Target, a VOC family protein from Candidatus Bathyarchaeota archaeon: MMKGIEGMITFTYYYDIEKAAEFYRETLEFEEVLSKDWVKIYKLGQDSHIGLVDAKMGHLKPASEKPVMLSVYVEDVYAVHKMLDEKGVKTNHPPQSSGDLDMKGFLLEDTEGYVIEFLTFYTKPYGE

Starting nanobody, numbered sequentially along the chain: EVQLVESGGGLVQAGGSLRLSCVASGITVLSSQLAWYRQPPGNERDWVATIFRTRIYYADSVKGRFTVSRDNAKNTLYLQMNSLEPEDTATYYCWDYGNKIWGQGTLVTVSS

In silico complex, binder last:
């Protein structure tokens, strides 16, 4: 087993990083822990982060197809859905179960088409 | 231009089955967040199911009876509806979340 892992940062790339940062900071109310012109980093729980990167910096161009889903597990997905609904954020559906996991969740898209899933596990598949 | 075209609606007896199709152009069904909605006569559109990649969500009222699937070669989204009930009578629509585009709808009538 690899030892010494302290967390993870997922980087996503944007043509308009400031519009994306506004969504993550203001709409999702994620904690911004670093903000520079080319990168914004948000803390998710204790050891996870998402970093938004200005697409100009790495010569990478964001693809129209995003082959990722950002799954954010939370203590109360109904409270999260209510907060977003009150802010006028469009989701396709209220929290619902999916597959054979004991969970409720819903999907939305960020400012440039990255799909975000919020969910609560009622029986955690990863232990604890 | 994104277009969604539903088909497969019709009259069916309670307990019966139908398969609806939504043929897409201008998007790739495999990589898009798509949904089925339905509008019962005189009512608002109700969410039925959402699919993105391998994640599928169903409304409680249809879970276990309806199944969403895709045919990537035909760029088509399907809704297999089994054990139909009169309460399932509605116009069924497919929806593309990313482009905010509806199809024209297909009418399903379930007789008792």

All structures and binding outcomes below are predictions from modeling, not measurements.

## Trial 1: Y57->Q

Y57->Q appeared to impair predicted binding severely and was dropped. The binder's Y57, in CDR2, had packed against target loop residues H93, Q96, S97 and S98 and strand residues M103, G105 and L107, while hydrogen bonding to E117. With glutamine, no reliable complex emerged, suggesting that a slim, polar side chain could not cover this surface as the ring had.

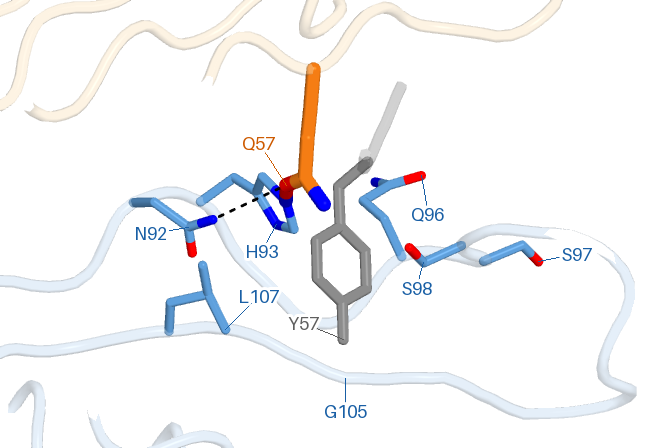
Y57->Q near target H93, Q96 and L107, with the old side chain gray, the new one orange and target residues blue. These views use one predicted model apiece and draw its polar contacts as dashes; the description keeps to bonds found in a majority of the models.

## Trial 2: F52->Y

F52->Y left predicted binding about unchanged and was not kept. In CDR2, either ring lay against the target's M69 and V115. Tyrosine added hydrogen bonds to the target backbone at K66 and V68, and binder R53 gained one to the K66 backbone. These bonds may only have repaid the cost of displacing water.

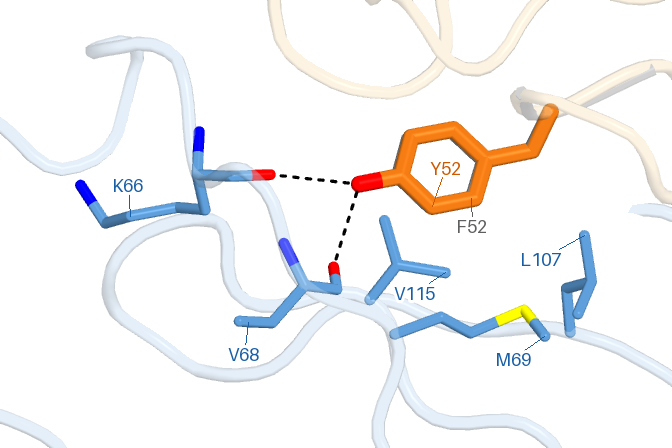
F52->Y with target K66, V68, M69 and V115.

## Trial 3: R53->S

With R53->S, the complex was predicted to form more readily, and this variant became the parent sequence. The CDR2 arginine had only grazed the target's K66 and P67, and serine made no lasting contact. No new interaction explained the gain, though removing a flexible positive charge near a lysine may have helped.

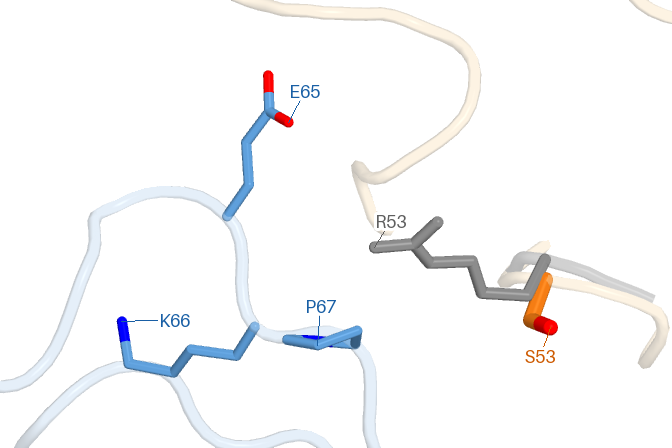
R53->S beside target E65, K66 and P67.

## Trial 4: Y97->W

Introduced into CDR3, Y97->W was a major setback for predicted binding and was discarded. Tryptophan rested on the target's N92, as tyrosine had, but binder R55 lost its packing against target E117. The bulkier ring may have shifted the binder, although the contacts hardly accounted for so large a loss.

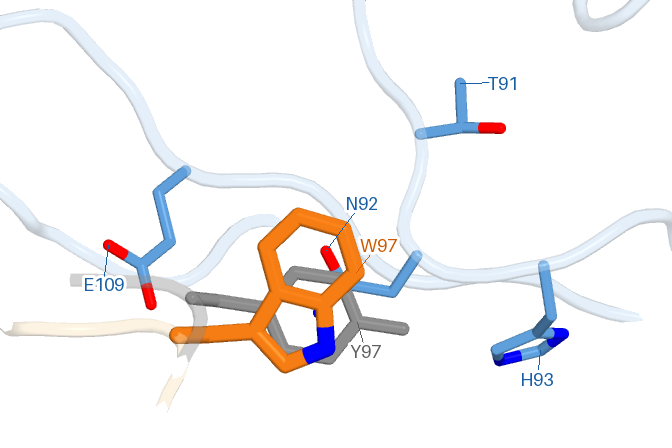
Y97->W with target T91, N92, H93 and E109.

## Trial 5: G98->R

The G98->R variant gained predicted affinity and replaced the parent sequence. Glycine in CDR3 had scarcely reached the target's E109. Arginine formed a salt bridge with it, hydrogen bonded to the target backbone at S64 and G113, and packed on G113. Its long, positive side chain seemed well suited to an acid flanked by backbone oxygens. Binder W47 and T50 also picked up contacts with target N92, while binder Y97 lost its packing there.

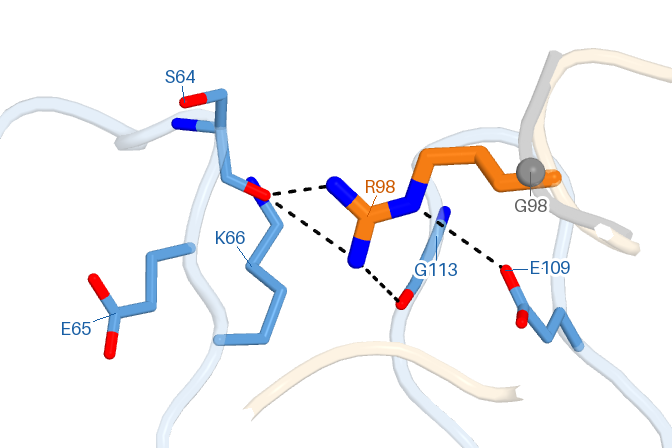
G98->R with target S64, E109 and G113.

## Trial 6: F52->Y

When F52->Y was made in the updated parent sequence, predicted binding stayed about level, so phenylalanine remained. Tyrosine preserved the packing on target M69 and V115, traded packing on V68 for a hydrogen bond to its backbone, and bonded to the K66 backbone too. The hydroxyl again seemed to bring no net benefit.

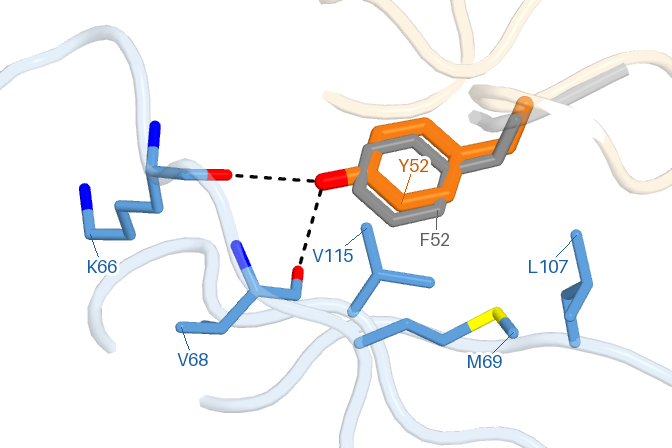
F52->Y among target K66, V68, M69 and V115.

## Trial 7: Y57->R

Y57->R appeared to damage predicted binding badly and was rejected. The binder's tyrosine had kept its broad footprint, which now included target F106, whereas arginine gave no dependable pose. A positive charge could in principle have paired with target E117, but that apparently did not make up for the missing ring.

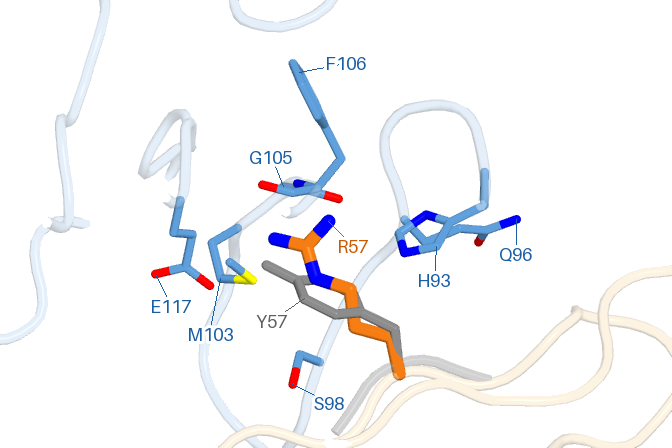
Y57->R laid onto the parent sequence's pose, with target H93, M103, F106 and E117.

## Trial 8: Y57->D

Y57->D sharply weakened predicted binding and was not retained. The binding arrangement could no longer be modeled with confidence. Aspartate was probably too short to span the target surface from H93 to L107, and it would have brought a negative charge toward E117, the tyrosine's hydrogen-bond partner.

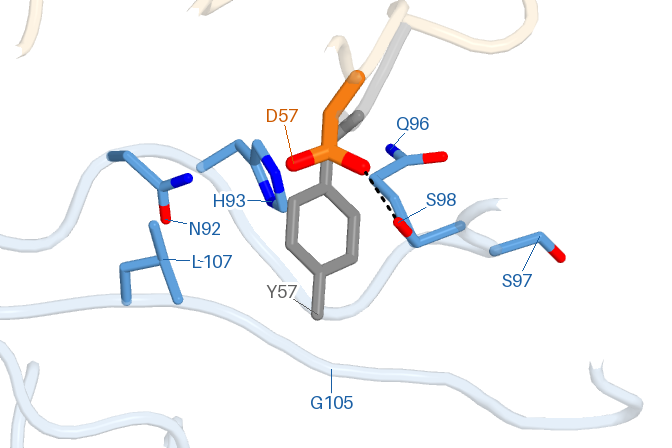
Y57->D with target H93, Q96, S98 and L107.

## Trial 9: Y57->F

With Y57->F, the complex was expected to form about as readily, and the parent sequence stood. Phenylalanine still packed on target H93, Q96, S97, S98, G105 and L107, while giving up M103, F106 and the hydrogen bond to E117. Set beside the earlier substitutions, this suggested that the aromatic ring mattered and the hydroxyl was dispensable.

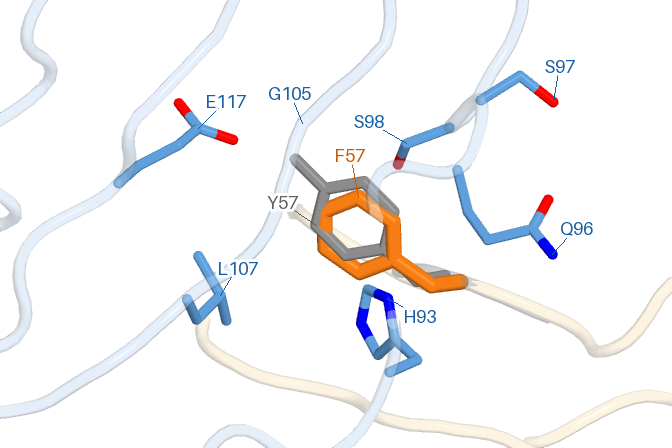
Y57->F with target H93, Q96, L107 and E117.

## Trial 10: I56->V, Y97->I, R98->N

Together, I56->V, Y97->I and R98->N were a large setback for predicted binding, and none was kept. Valine in CDR2 preserved the backbone hydrogen bond to target S98. Binder Y97, which by now bonded to the target's K90 backbone and packed on L108 and E109, gave way to an isoleucine that merely brushed N92.

Asparagine touched target E109 but lacked the arginine's salt bridge and backbone bonds, and binder T50 lost its bond to target N92. The CDR3 changes were the likelier causes, though their shares could not be separated.

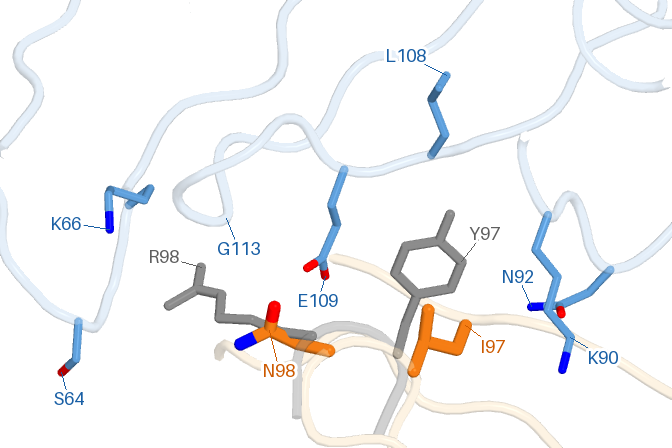
R98->N and Y97->I with target K90, N92, E109 and G113.

## Trial 11: Y57->I

The Y57->I variant lost much of its predicted affinity and was set aside. No convincing pose replaced the one in which tyrosine had covered target H93, G105 and L107. Hydrophobicity alone therefore seemed insufficient, perhaps because a branched side chain lacks a ring's flat face and reach.

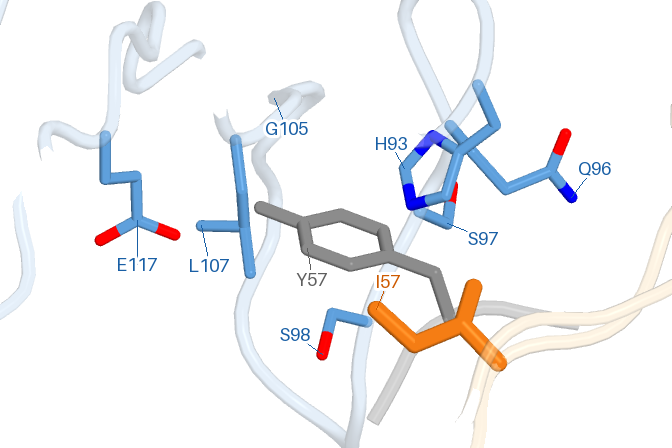
Y57->I with target H93, G105, L107 and E117.

## Trial 12: Q33->N, Y57->F, R98->G

When Q33->N, Y57->F and R98->G were combined, predicted binding fell steeply, and the parent sequence was retained. The complex could not be placed reliably. Binder Q33, in CDR1, had packed on target L107 and hydrogen bonded to E109, which a shorter amide might not reach. Glycine at 98 removed the salt bridge to that same glutamate. Since Y57->F alone had been tolerated, weakening both links to E109 was a plausible but untested explanation.

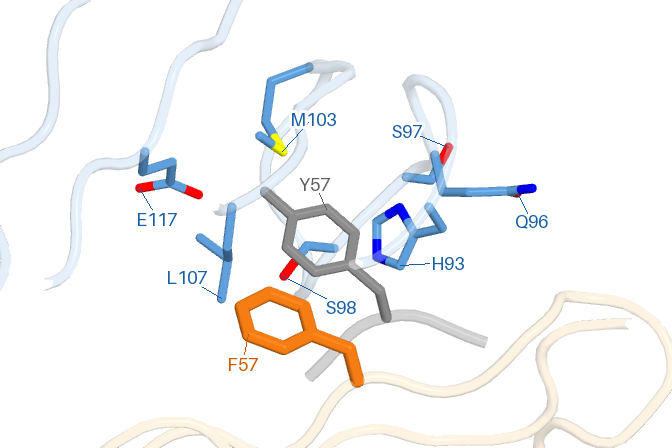
Y57->F with target H93, M103, L107 and E117.

## Trial 13: R55->N

R55->N appeared to undermine predicted binding severely and was dropped. This CDR2 arginine had packed on the target's M69 and E117 and formed a salt bridge with E117. Asparagine yielded no trustworthy pose, probably because it offered neither the length nor the charge for those contacts.

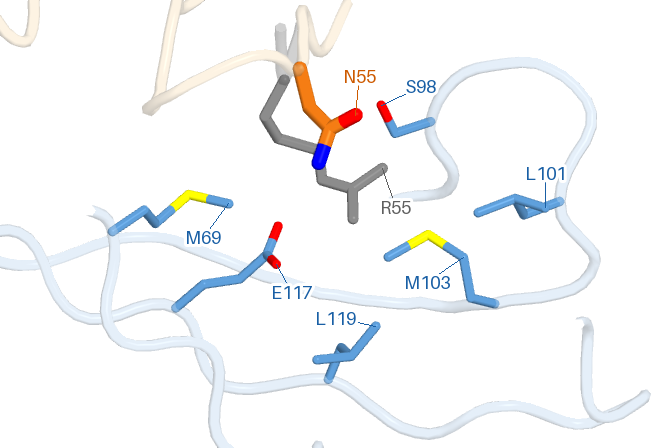
R55->N laid onto the parent sequence's pose, with target M69, M103 and E117.

## Trial 14: S31->A, F52->Y, W95->S

S31->A, F52->Y and W95->S together strengthened predicted binding, and all three entered the parent sequence. Alanine in CDR1 packed on target E65 as serine had. Tyrosine again bonded to the target backbone at K66 and V68 while resting on M69 and V115. At CDR3 position 95, both tryptophan and serine only skimmed target N92, and binder T50 lost its hydrogen bond to that residue.

F52->Y alone had twice been neutral, so the gain may have involved the other mutations or the combination. The contacts did not settle which.

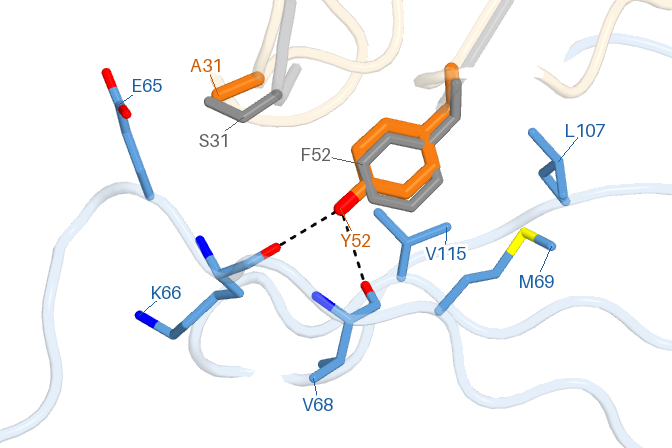
F52->Y and S31->A with target E65, K66, V68 and M69.

## Trial 15: Y52->W, Y57->V, R98->Y

With Y52->W, Y57->V and R98->Y, the complex was predicted to form far less readily, and the set was discarded. No credible pose was found. The mutations removed the binder's hydroxyl by the target's K66 and V68 backbone, its ring over H93 and L107, and its salt bridge to E109. Valine's likeness to isoleucine made position 57 a suspect, but no mutation was isolated.

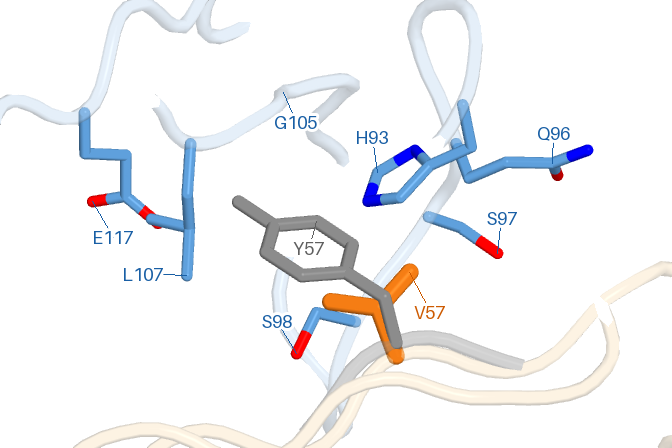
Y57->V laid onto the parent sequence's pose, with target H93, G105, L107 and E117.

## Trial 16: Y97->H

Introduced alone, Y97->H was a setback for predicted binding and was not adopted. The binder's tyrosine had hydrogen bonded to the target's K90 backbone and packed on K90, L108 and E109. Histidine kept only the E109 contact, apparently being too short to reach the rest. Given the tryptophan result, this site seemed to need tyrosine's particular size and shape, rather than just any ring.

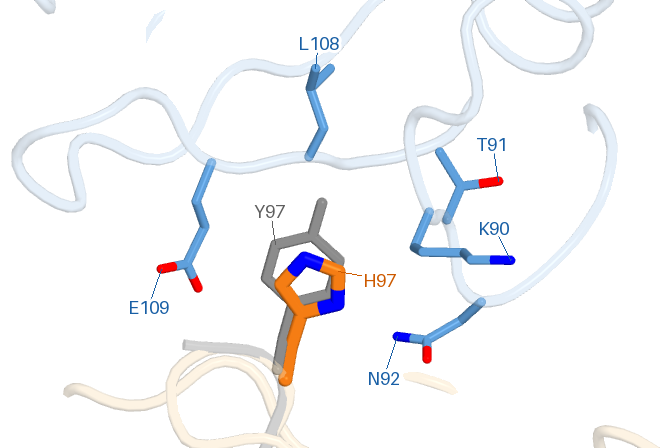
Y97->H with target K90, L108 and E109.

## Trial 17: A35->D, Y52->R, R55->S

The variant with A35->D, Y52->R and R55->S lost heavily in predicted affinity and was rejected. Its pose was too uncertain to interpret. Aspartate put a charge where the CDR1 alanine had lightly touched target N92, and arginine replaced the ring on target M69 and V115. Serine removed the salt bridge to target E117, echoing R55->N, though any of these changes could have contributed.

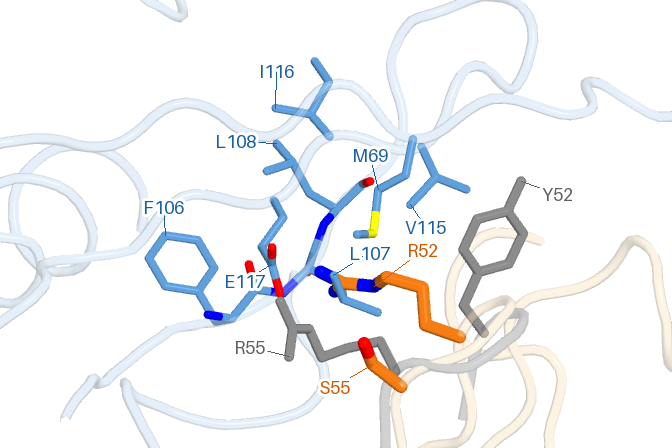
Y52->R and R55->S laid onto the parent sequence's pose, with target M69, V115 and E117.

## Trial 18: Y57->E, S95->R, Y97->E

When Y57->E, S95->R and Y97->E were made, predicted binding dropped sharply, so the parent sequence stayed. No well-defined complex emerged. The glutamates replaced rings that had contacted the target's E117 and E109, possibly adding repulsion to lost packing. Arginine added bulk where serine had only grazed target N92. The individual effects remained unresolved.

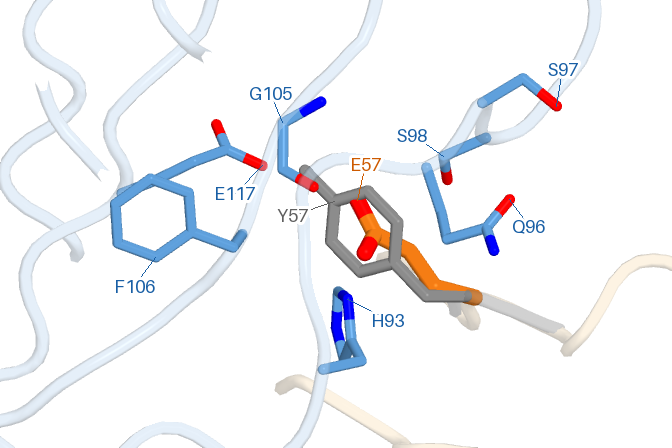
Y57->E laid onto the parent sequence's pose, with target H93, Q96, G105 and E117.

## What the predictions favored

The best design came from trial 14 and carried S31->A, F52->Y, R53->S, W95->S and G98->R. Its interface was modeled with confidence, and its predicted binding was far better than that of the starting nanobody.

Final sequence: EVQLVESGGGLVQAGGSLRLSCVASGITVLASQLAWYRQPPGNERDWVATIYSTRIYYADSVKGRFTVSRDNAKNTLYLQMNSLEPEDTATYYCSDYRNKIWGQGTLVTVSS

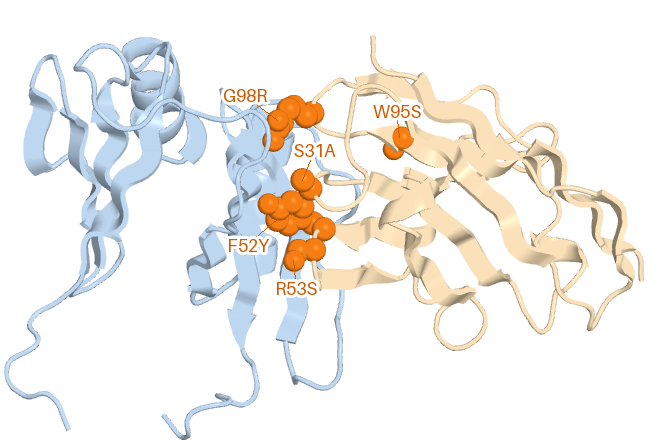
The final complex, with the target pale blue, the binder pale orange and side chains that differ from the start as orange spheres.

The predictions favored a flat aromatic ring, tyrosine or phenylalanine, at binder position 57, covering the target's H93, Q96 to S98, G105 and L107. They favored arginine at 55 and 98 to pair with target E117 and E109, and tyrosine at 97 to reach the target's K90 backbone and L108. At 52, phenylalanine and tyrosine served about equally against target M69 and V115, and serine was preferred to arginine at 53.

The final model also drew on binder T28 and A31 at target E65, Q33 at target N92, L107 and E109, and the I56 backbone at target S98. Framework residues Y37, W47 and K63 met the target loop from N92 to S97. None of these positions was varied alone, so their preferences remained open.

The predictions argued against nonaromatic residues at 57, tryptophan or histidine at 97, and short, neutral replacements for the arginines at 55 and 98.